Designing a helical minibinder for a UDP-N-acetylglucosamine 2-epimerase domain

A tyrosine sits in the middle of this site on a UDP-N-acetylglucosamine 2-epimerase domain-containing protein, offering both an aromatic ring and a backbone open to hydrogen bonding. The surface around it mixes hydrophobic side chains with glutamates and arginines.

The target sequence: MLHCRPLAARSRILEKLGLSPRSYALMTLHRPSNVDDPAALSQIVTAIGLLQERLPIVFPVHPRTLARLDAAHLRATLESLSRVRMLPPTGYLDFLALEENARLILTDSGGIQEEAVVLEVPCVTLRDNTERPVTIESGWNRLAGNDPERILATATACLEETPGHSGIPPLWDGRAAERIERVLCGFF

The starting binder, 64 residues long: SIDEFLKSRGLSKEKREEFKRLLSKLRERFERFEASGEESEEYDKNLEHQMRKLMRFIFKNLVQ

Computed backbone of the complex, before any changes:
């Protein structure tokens, strides 16, 4: 075997950002119901303001979402938050590294809900429903909608009920994830 | 081996072949992305697509 390294470990994004594993929340936001409605977007920005006091937030911002923040006059509010790191869109390997090393994921993406289960990272879904009910049943995903107090309460519960692995990712803590990573590494 | 691992997890022969095909495609997409200098948006999206297909397979068959 020429080289045994996970695909995500080839990324240097955490080092470039000065982040420790499990020390931040990763946030994504893209669905029209959250970004095209200024009231919903404003509530999510309020939730970010509350949550960033508990945990730094890394937020790769899709250009469409950034345009909506500008139109709603919310960009300056986010930029004023000292523990929110807004990023331009990242390449996929960088994003995967941010995902697997996050303490918590906040998202409105169906695919990221499943990835959070595979990566064993607590996930707060910024929707009132999901097409992925198994993720809820697994205990890794919780629905919070777009209400700031519900988002904060849900995220706080994840932080208190799921062990924090600050400093060192547990190599997926779940034996399944570690074994799958070793298979992928051995294949490449 | 990959096949022995998947067999120990109870995957049918058809599912084990599907997993190996997804891995092979992932390797191909990763090699193309690397060859592009990791700067091609098209190859980055192709890598993302294939990796997410693999993660969905893992979710459905190996974690659940």
């Amino acid at each position: 075997m020429l080289h045994c390294r996970p695909l995500a470990a080839r990324s240097r994004i955490l080092e470039k950002l000065g982040l420790s594993p499990r020390s931040y929340a990763l946030m994504t936001l893209h669905r029209p119901s959250n970004v095209d409605d200024p009231a919903a977007l404003s509530q999510i920005v309020t939730a970010i303001g509350l949550l960033q006091e508990r945990l730094p937030i890394v937020f790769p911002v899709h250009p469409r979402t950034l345009a909506r923040l500008d139109a709603a006059h919310l960009r300056a509010t986010l930029e004023s938050l000292s523990r929110v790191r807004m990023l331009p869109p990242t390449g996929y390997l960088d994003f995967l590294a941010l995902e697997e090393n996050a303490r918590l994921i906040l998202t409105d993406s169906g695919g990221i809900q499943e990835e959070a289960v595979v990566l064993e990272v607590p996930c707060v879904t910024l929707r009132d429903n999901t097409e992925r009910p198994v993720t809820i049943e697994s205990g890794w995903n919780r629905l919070a909608g777009n209400d700031p107090e519900r988002i904060l309460a849900t995220a706080t519960a994840c932080l208190e009920e799921t062990p924090g692995h600050s400093g060192i990712p547990p190599l997926w803590d779940g034996r399944a994830a570690e074994r799958i990573e070793r298979v992928l590494c051995g294949f490449f | 081996s990959i096949d022995e691992f998947l067999k120990s997890r109870g995957l049918s022969k058809e599912k084990r072949e599907e997993f190996k095909r997804l891995l092979s495609k992932l390797r191909e997409r990763f090699e193309r992305f690397e060859a592009s200098g990791e700067e091609s948006e098209e190859y980055d999206k192709n890598l993302e697509h294939q990796m997410r297909k693999l993660m969905r397979f893992i979710f459905k068959n190996l974690v659940q």

The binder has three helices. At the start, helix 3 runs across that tyrosine, target Y92, and on to target E114 and E115, while helices 1 and 2 meet the target near the ends of its chain. Every structure and outcome here is a computer prediction, untested by experiment. Each trial makes substitutions in the template, meaning the best binder so far, and is compared with it.

1. Problem: How does L26A/E39K alter the interaction with the target? Solution: The predicted interaction is enhanced, and this variant becomes the template. In helix 2, binder L26 rests against target L7 and F188, whereas alanine only grazes F188. Loop position 39 has no lasting contact before or after. Target Y92 gains binder R52 as a packing partner and loses D44. The smaller side chain may let the helices settle differently, though neither substitution is tested alone.

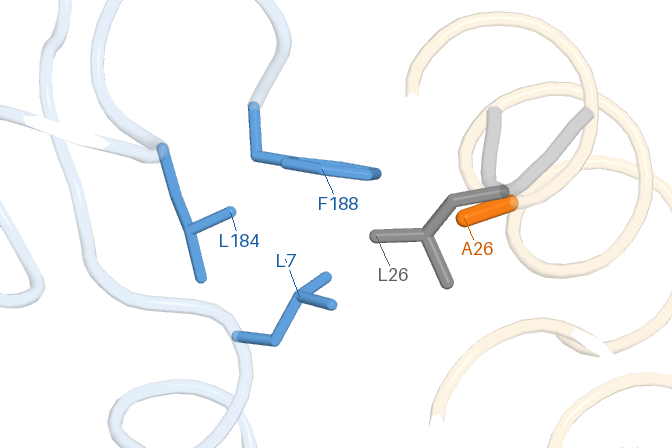
L26A near target L7, L184 and F188, with the old side chain in gray, the new one in orange and target residues in blue. Each close-up shows one of several predicted models, with close polar atoms joined by dashes; some don't hold up in repeat predictions, and the text doesn't count them.

2. Problem: Can the R27I/D44I/M55E/F59H variant out-bind the template? Solution: No, it is predicted to fall far short, with no reliable placement on the target. In the template, binder R27 and D44 hydrogen-bond to the target backbone at F187 and Y92, while binder M55 and F59 cover the patch around target V118. Isoleucine side chains cannot make those bonds, and a glutamate at 55 would face target E115, so several causes are plausible.

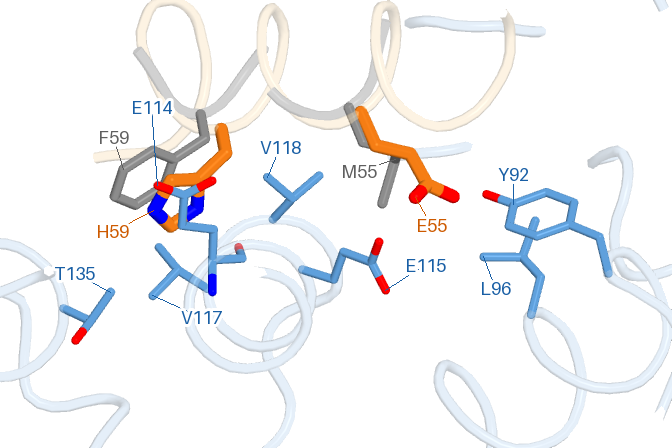
M55E and F59H laid onto the template's pose, near target E114, E115, V117 and V118.

3. Problem: What does A26T/E48Y do to binding? Solution: It greatly impairs predicted binding. Binder E48, in helix 3, lies against target Y92, and tyrosine there reaches target L96 as well. Threonine at 26 loses the light touch on target F188. The binder shifts, giving up contacts with target V183, L93 and G91 while making others, so the ring's extra reach may come at the expense of the overall fit.

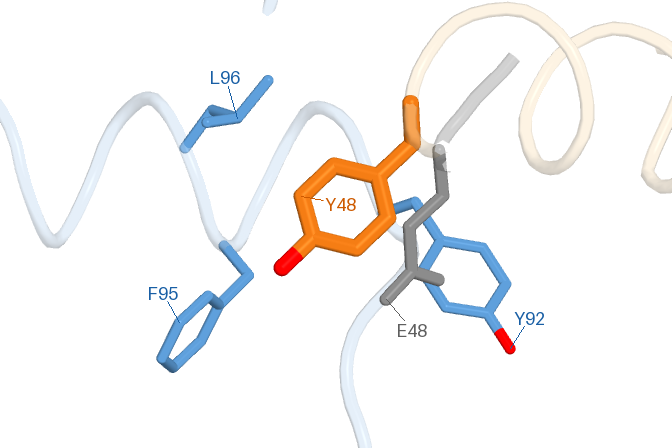
E48Y beside target Y92, F95 and L96.

4. Problem: Is M55R/V63T a neutral change as far as binding goes? Solution: No, it is predicted to be highly detrimental, and no dependable complex emerges. Binder M55 normally nestles against target E115, V118 and L119, and V63, in the binder's tail, also meets V118. Arginine might seem a good partner for the glutamate, but variants with either charge at 55 now fare badly, suggesting that the hydrophobic neighbors matter more.

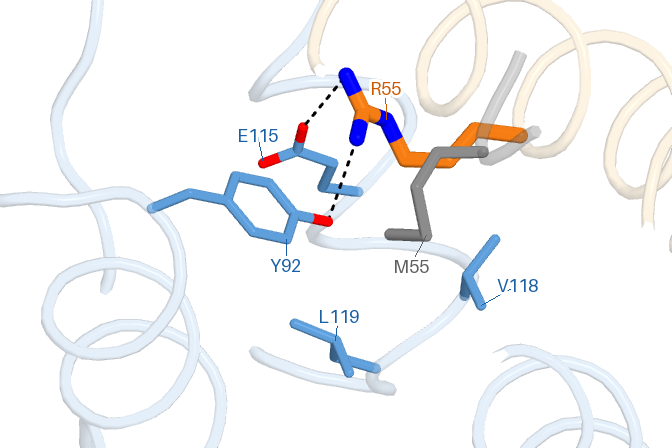
M55R among target Y92, E115, V118 and L119.

5. Problem: How does A26L/F33H change the interaction? Solution: The modelled interaction is diminished. Restoring leucine at 26 firms up the contact with target F188, and histidine at 33, also in helix 2, meets target L93 as phenylalanine does. However, binder F30 leaves target L93 and binder R52 leaves target Y92. Those losses, or a more polar ring beside a leucine, could explain the decline.

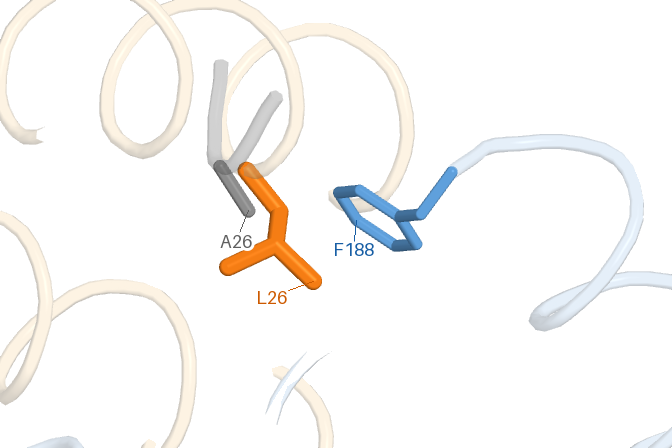
A26L next to target F188.

6. Problem: Can F33V/E48F bind more tightly than the template? Solution: No, its computed binding is much weaker. Valine at 33 no longer reaches target L93, while phenylalanine at 48 extends that position's contact from target Y92 to G91 and F95. Again an aromatic residue at 48 touches more of the target in a poorer design, although the loss at 33 may share the blame.

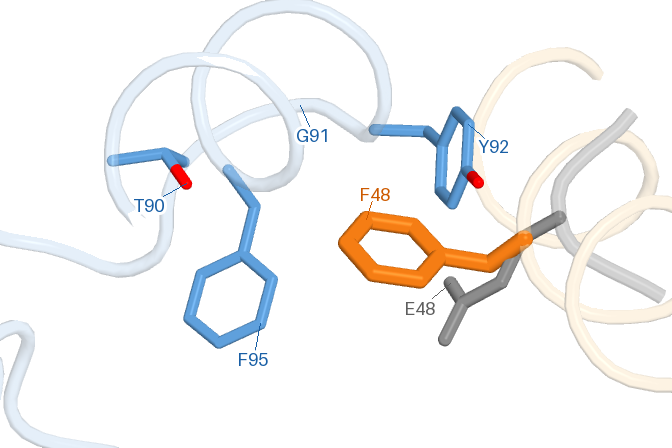
E48F with target T90, G91, Y92 and F95.

7. Problem: What effect does L47F/F59A have on binding? Solution: It enhances predicted binding, and both helix 3 substitutions enter the template. Position 47 switches from target L93 to Y92, placing one aromatic ring against another. Binder F59 spans target E114, V117, V118, V134 and T135, of which alanine keeps only E114. The binder shifts, bringing its R52 and R56 against target E115 and E114. Removing bulk may help the helix seat itself, or the new ring may supply the gain.

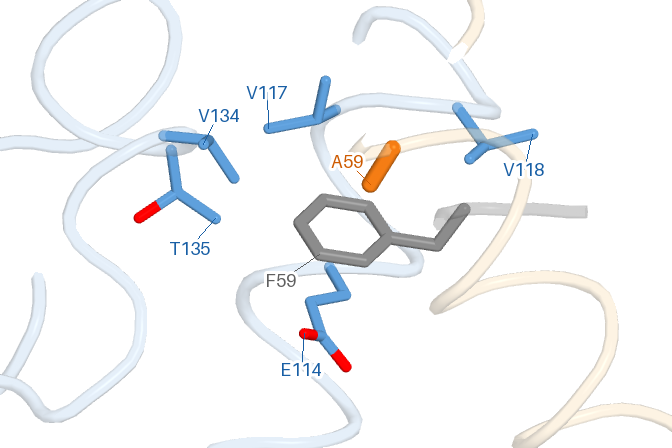
F59A facing target E114, V117, V118, V134 and T135.

8. Problem: Is I2K/D44T neutral for binding? Solution: No, the prediction is a severe loss. Binder D44, early in helix 3, lies against target G91 and Y92 and hydrogen-bonds to the Y92 backbone. Threonine keeps none of this, while lysine at 2, in helix 1, picks up target F187. The missing hydrogen bond is the likelier culprit, since such bonds need precise reach and direction.

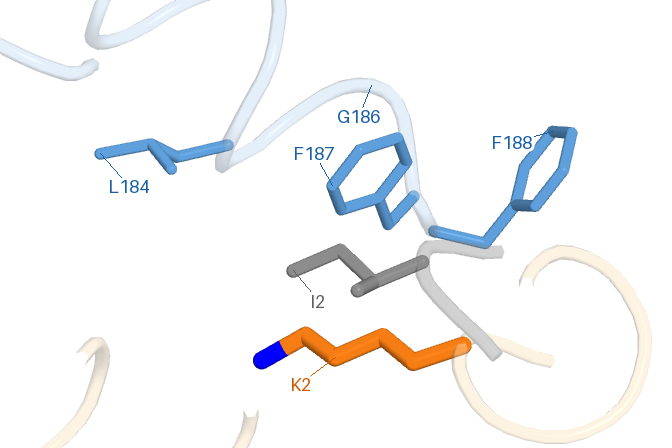
I2K near target L184, F187 and F188.

9. Problem: How does E31I/F47L/M51W/V63L affect the interaction? Solution: The predicted interaction is diminished. Leucine at 47 touches target Y92 and L93, and tryptophan at 51, in helix 3, adds target L184 to the methionine's contact with Y92. Position 31 stays off the interface, and 63 stays on target V117. The binder shifts, perhaps to accommodate the tryptophan, but the contacts give no clear reason for the loss.

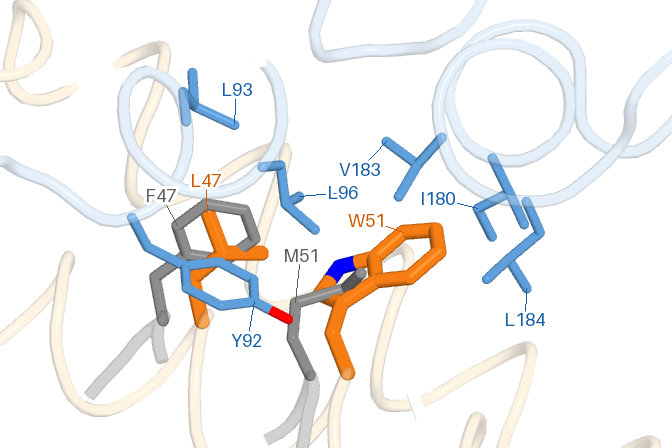
M51W and F47L near target Y92, L93, L96 and L184.

10. Problem: Can L23V/D44E out-bind the template? Solution: No, it is expected to fall short. Glutamate at 44 preserves the aspartate's contacts, including the bond to the target Y92 backbone. Valine at 23, in helix 2, trades a faint contact with target L184 for F187. Among other rearrangements, binder R52 slips off target Y92, so keeping the bond with a longer side chain may disturb the fit nearby.

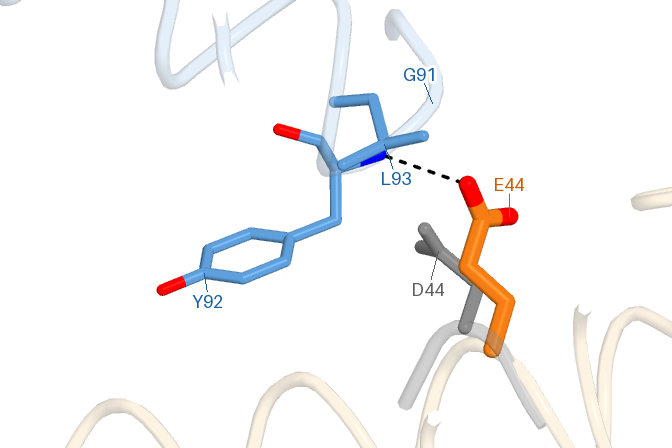
D44E alongside target G91, Y92 and L93.

11. Problem: What does K20F/E38Y/D44N/M55F do to binding? Solution: It enhances modelled binding, and all four substitutions carry forward. Phenylalanine at 55 keeps target E115 and V118 and adds L96. Loop position 38, previously free, now lays a tyrosine on target L93. Asparagine at 44, about the size of aspartate, retains the backbone hydrogen bond, while position 20 stays clear of the target. The binder shifts, and its F47 reaches target L7. Better coverage of these leucines plausibly explains the joint gain.

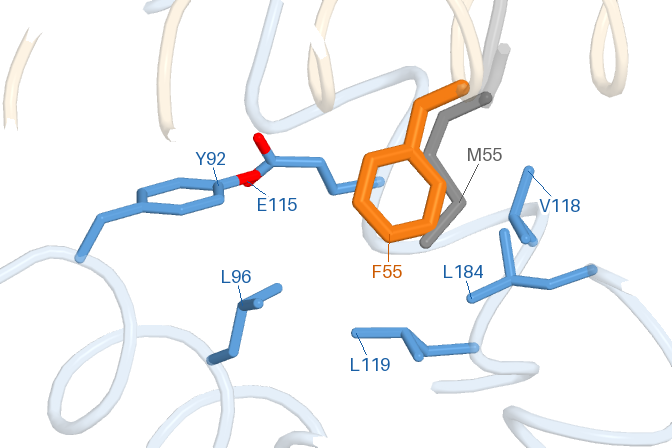
M55F among target Y92, L96, E115 and V118.

12. Problem: Is F47V/R56F a neutral change? Solution: No, it is computed to be very harmful, leaving the binder's position uncertain. In the template, binder F47 bridges target L7, Y92 and L93, and binder R56 forms a salt bridge with target E114. Valine is probably too short to span that space. Phenylalanine at 56 would end the like-charge encounter with target R132, but would also forfeit the salt bridge.

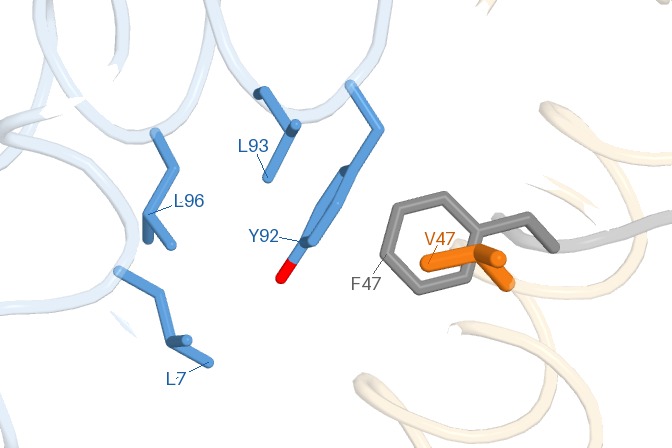
F47V with target L7, Y92, L93 and L96.

13. Problem: How does I2Q/L23Y/E48R/F55Y alter the interaction? Solution: The predicted interaction is sharply diminished, with no trustworthy bound structure. Binder I2 and L23 have little or no contact in the template, which points tentatively to helix 3. Arginine at 48 reverses a charge beside target Y92, and tyrosine at 55 would bring a hydroxyl toward target L96 and V118, where burying it could be costly.

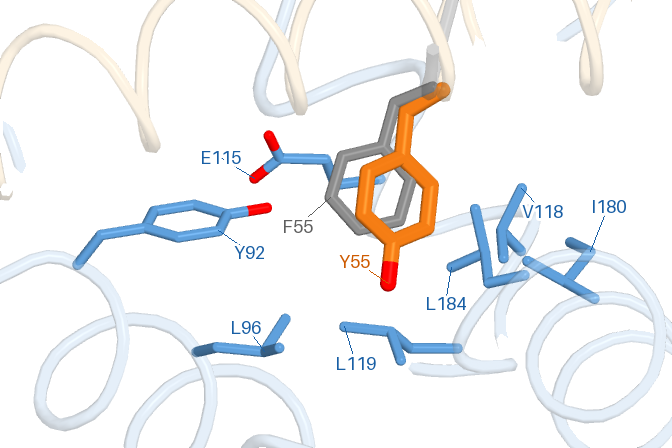
F55Y surrounded by target L96, E115, V118 and L119.

14. Problem: Can M51Y/R52N bind better than the template? Solution: No, predicted binding falls far short, and the binder finds no convincing seat. Its M51 normally fits against target L7 and Y92, while its R52 leans on Y92 and forms a salt bridge with target E115. Asparagine lacks arginine's length and charge, and a rigid tyrosine may not fit where a flexible methionine does.

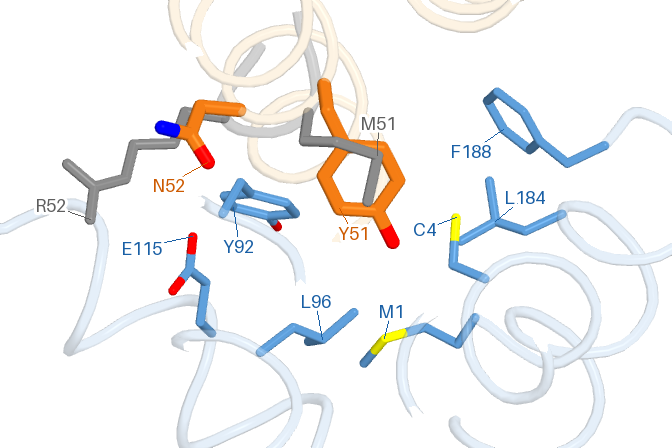
M51Y and R52N near target Y92, L96, E115 and L184.

15. Problem: What effect does F5Y/L23R have on binding? Solution: It leaves predicted binding essentially unchanged, so the template stays. Binder F5, in helix 1, has no persistent contact, whereas tyrosine meets target E178, R182 and V183. Arginine at 23 reaches target F187, as do binder A26 and M51. The added contacts bring no evident net benefit, perhaps because they lie at the edge of the site.

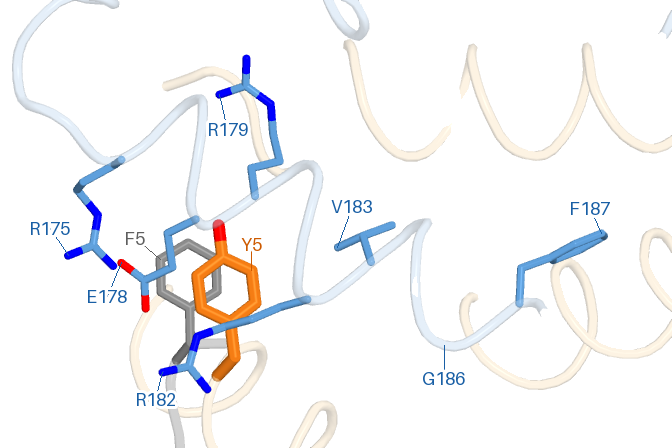
F5Y beside target E178, R182 and V183.

16. Problem: Is F5W/F19D neutral as far as binding goes? Solution: No, it is predicted to be strongly detrimental, and the complex cannot be modelled reliably. Neither phenylalanine steadily touches the target in the template, so lost contacts do not explain this. One possibility is that aspartate at 19, in helix 2, or the bulkier tryptophan upsets the binder's own core.

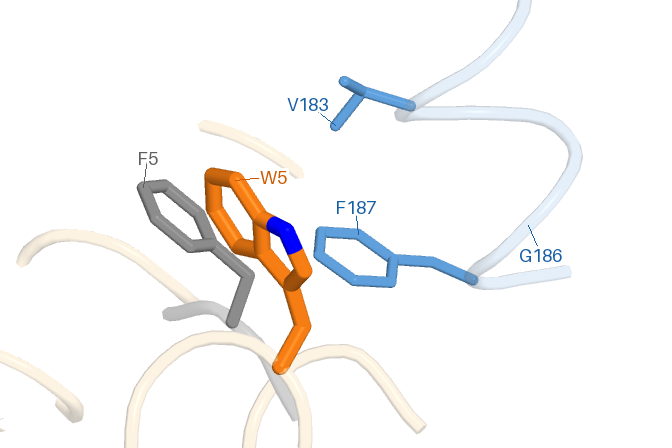
F5W near target V183, G186 and F187.

17. Problem: How does R27T/E48F change the interaction? Solution: The computed interaction is greatly diminished. Phenylalanine at 48 still meets target Y92, and position 27, free in the template, now brushes target W172. The binder moves so that helix 1 reaches target G167, P169 and L171, while its N44 and R52 lose their packing against target G91 and Y92. The new contacts seem a poor exchange for the central ones.

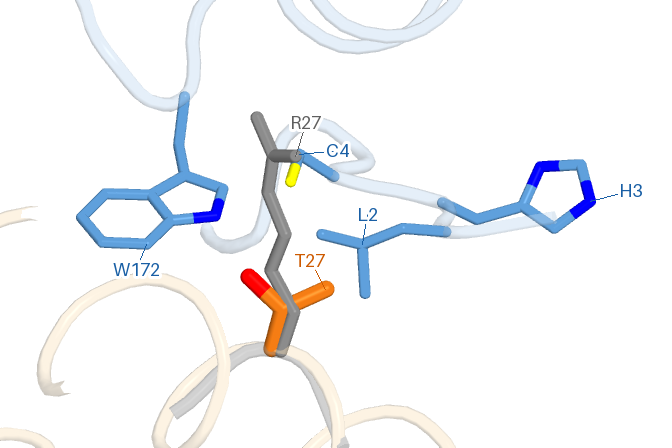
R27T near target L2, H3, C4 and W172, with the old binder laid onto the new pose.

The best design is the template from trial 11, carrying K20F/L26A/E38Y/E39K/D44N/L47F/M55F/F59A. It is predicted to bind far better than the starting binder, and its interface is modelled with confidence.

Its sequence: SIDEFLKSRGLSKEKREEFFRLLSKARERFERFEASGYKSEEYNKNFEHQMRKLFRFIAKNLVQ

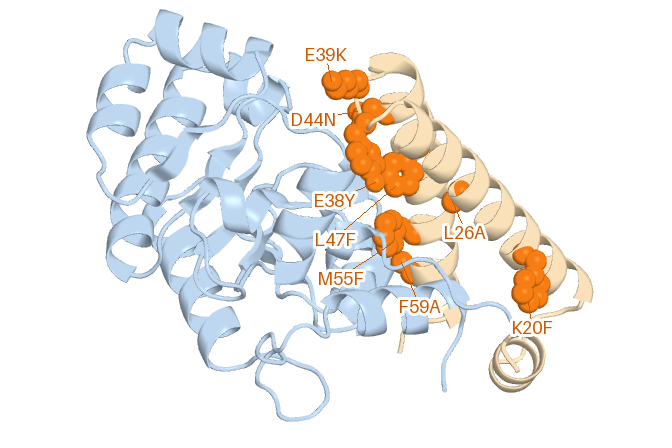
The final complex, with the target in pale blue, the binder in pale orange and side chains that differ from the start as orange spheres.

The predictions favor a binder that grips this target mainly through helix 3. Around target Y92, they favor a short hydrogen-bonding asparagine or aspartate at binder position 44, phenylalanine at 47, glutamate at 48 and methionine at 51. Further along, arginines at 52 and 56 pair with target E115 and E114, a hydrophobic phenylalanine at 55 covers target L96 and V118, and alanine suffices at 59. Binder I58 and V63 extend the nonpolar contact over target V118 and V117. On the other flank, binder F30 and Y38 cover target L93, binder E34 pairs with target R10, and position 26 can stay small.

The predictions disfavor variants with charged or polar residues at 55, aromatics or arginine at 48, large rings at 51, branched residues at 44, or the loss of either salt-bridging arginine. Because substitutions always come in groups here, each of these preferences is an inference. Contacts at the rim appear to add little, and even positions off the interface deserve care, since they may hold the binder's helices together.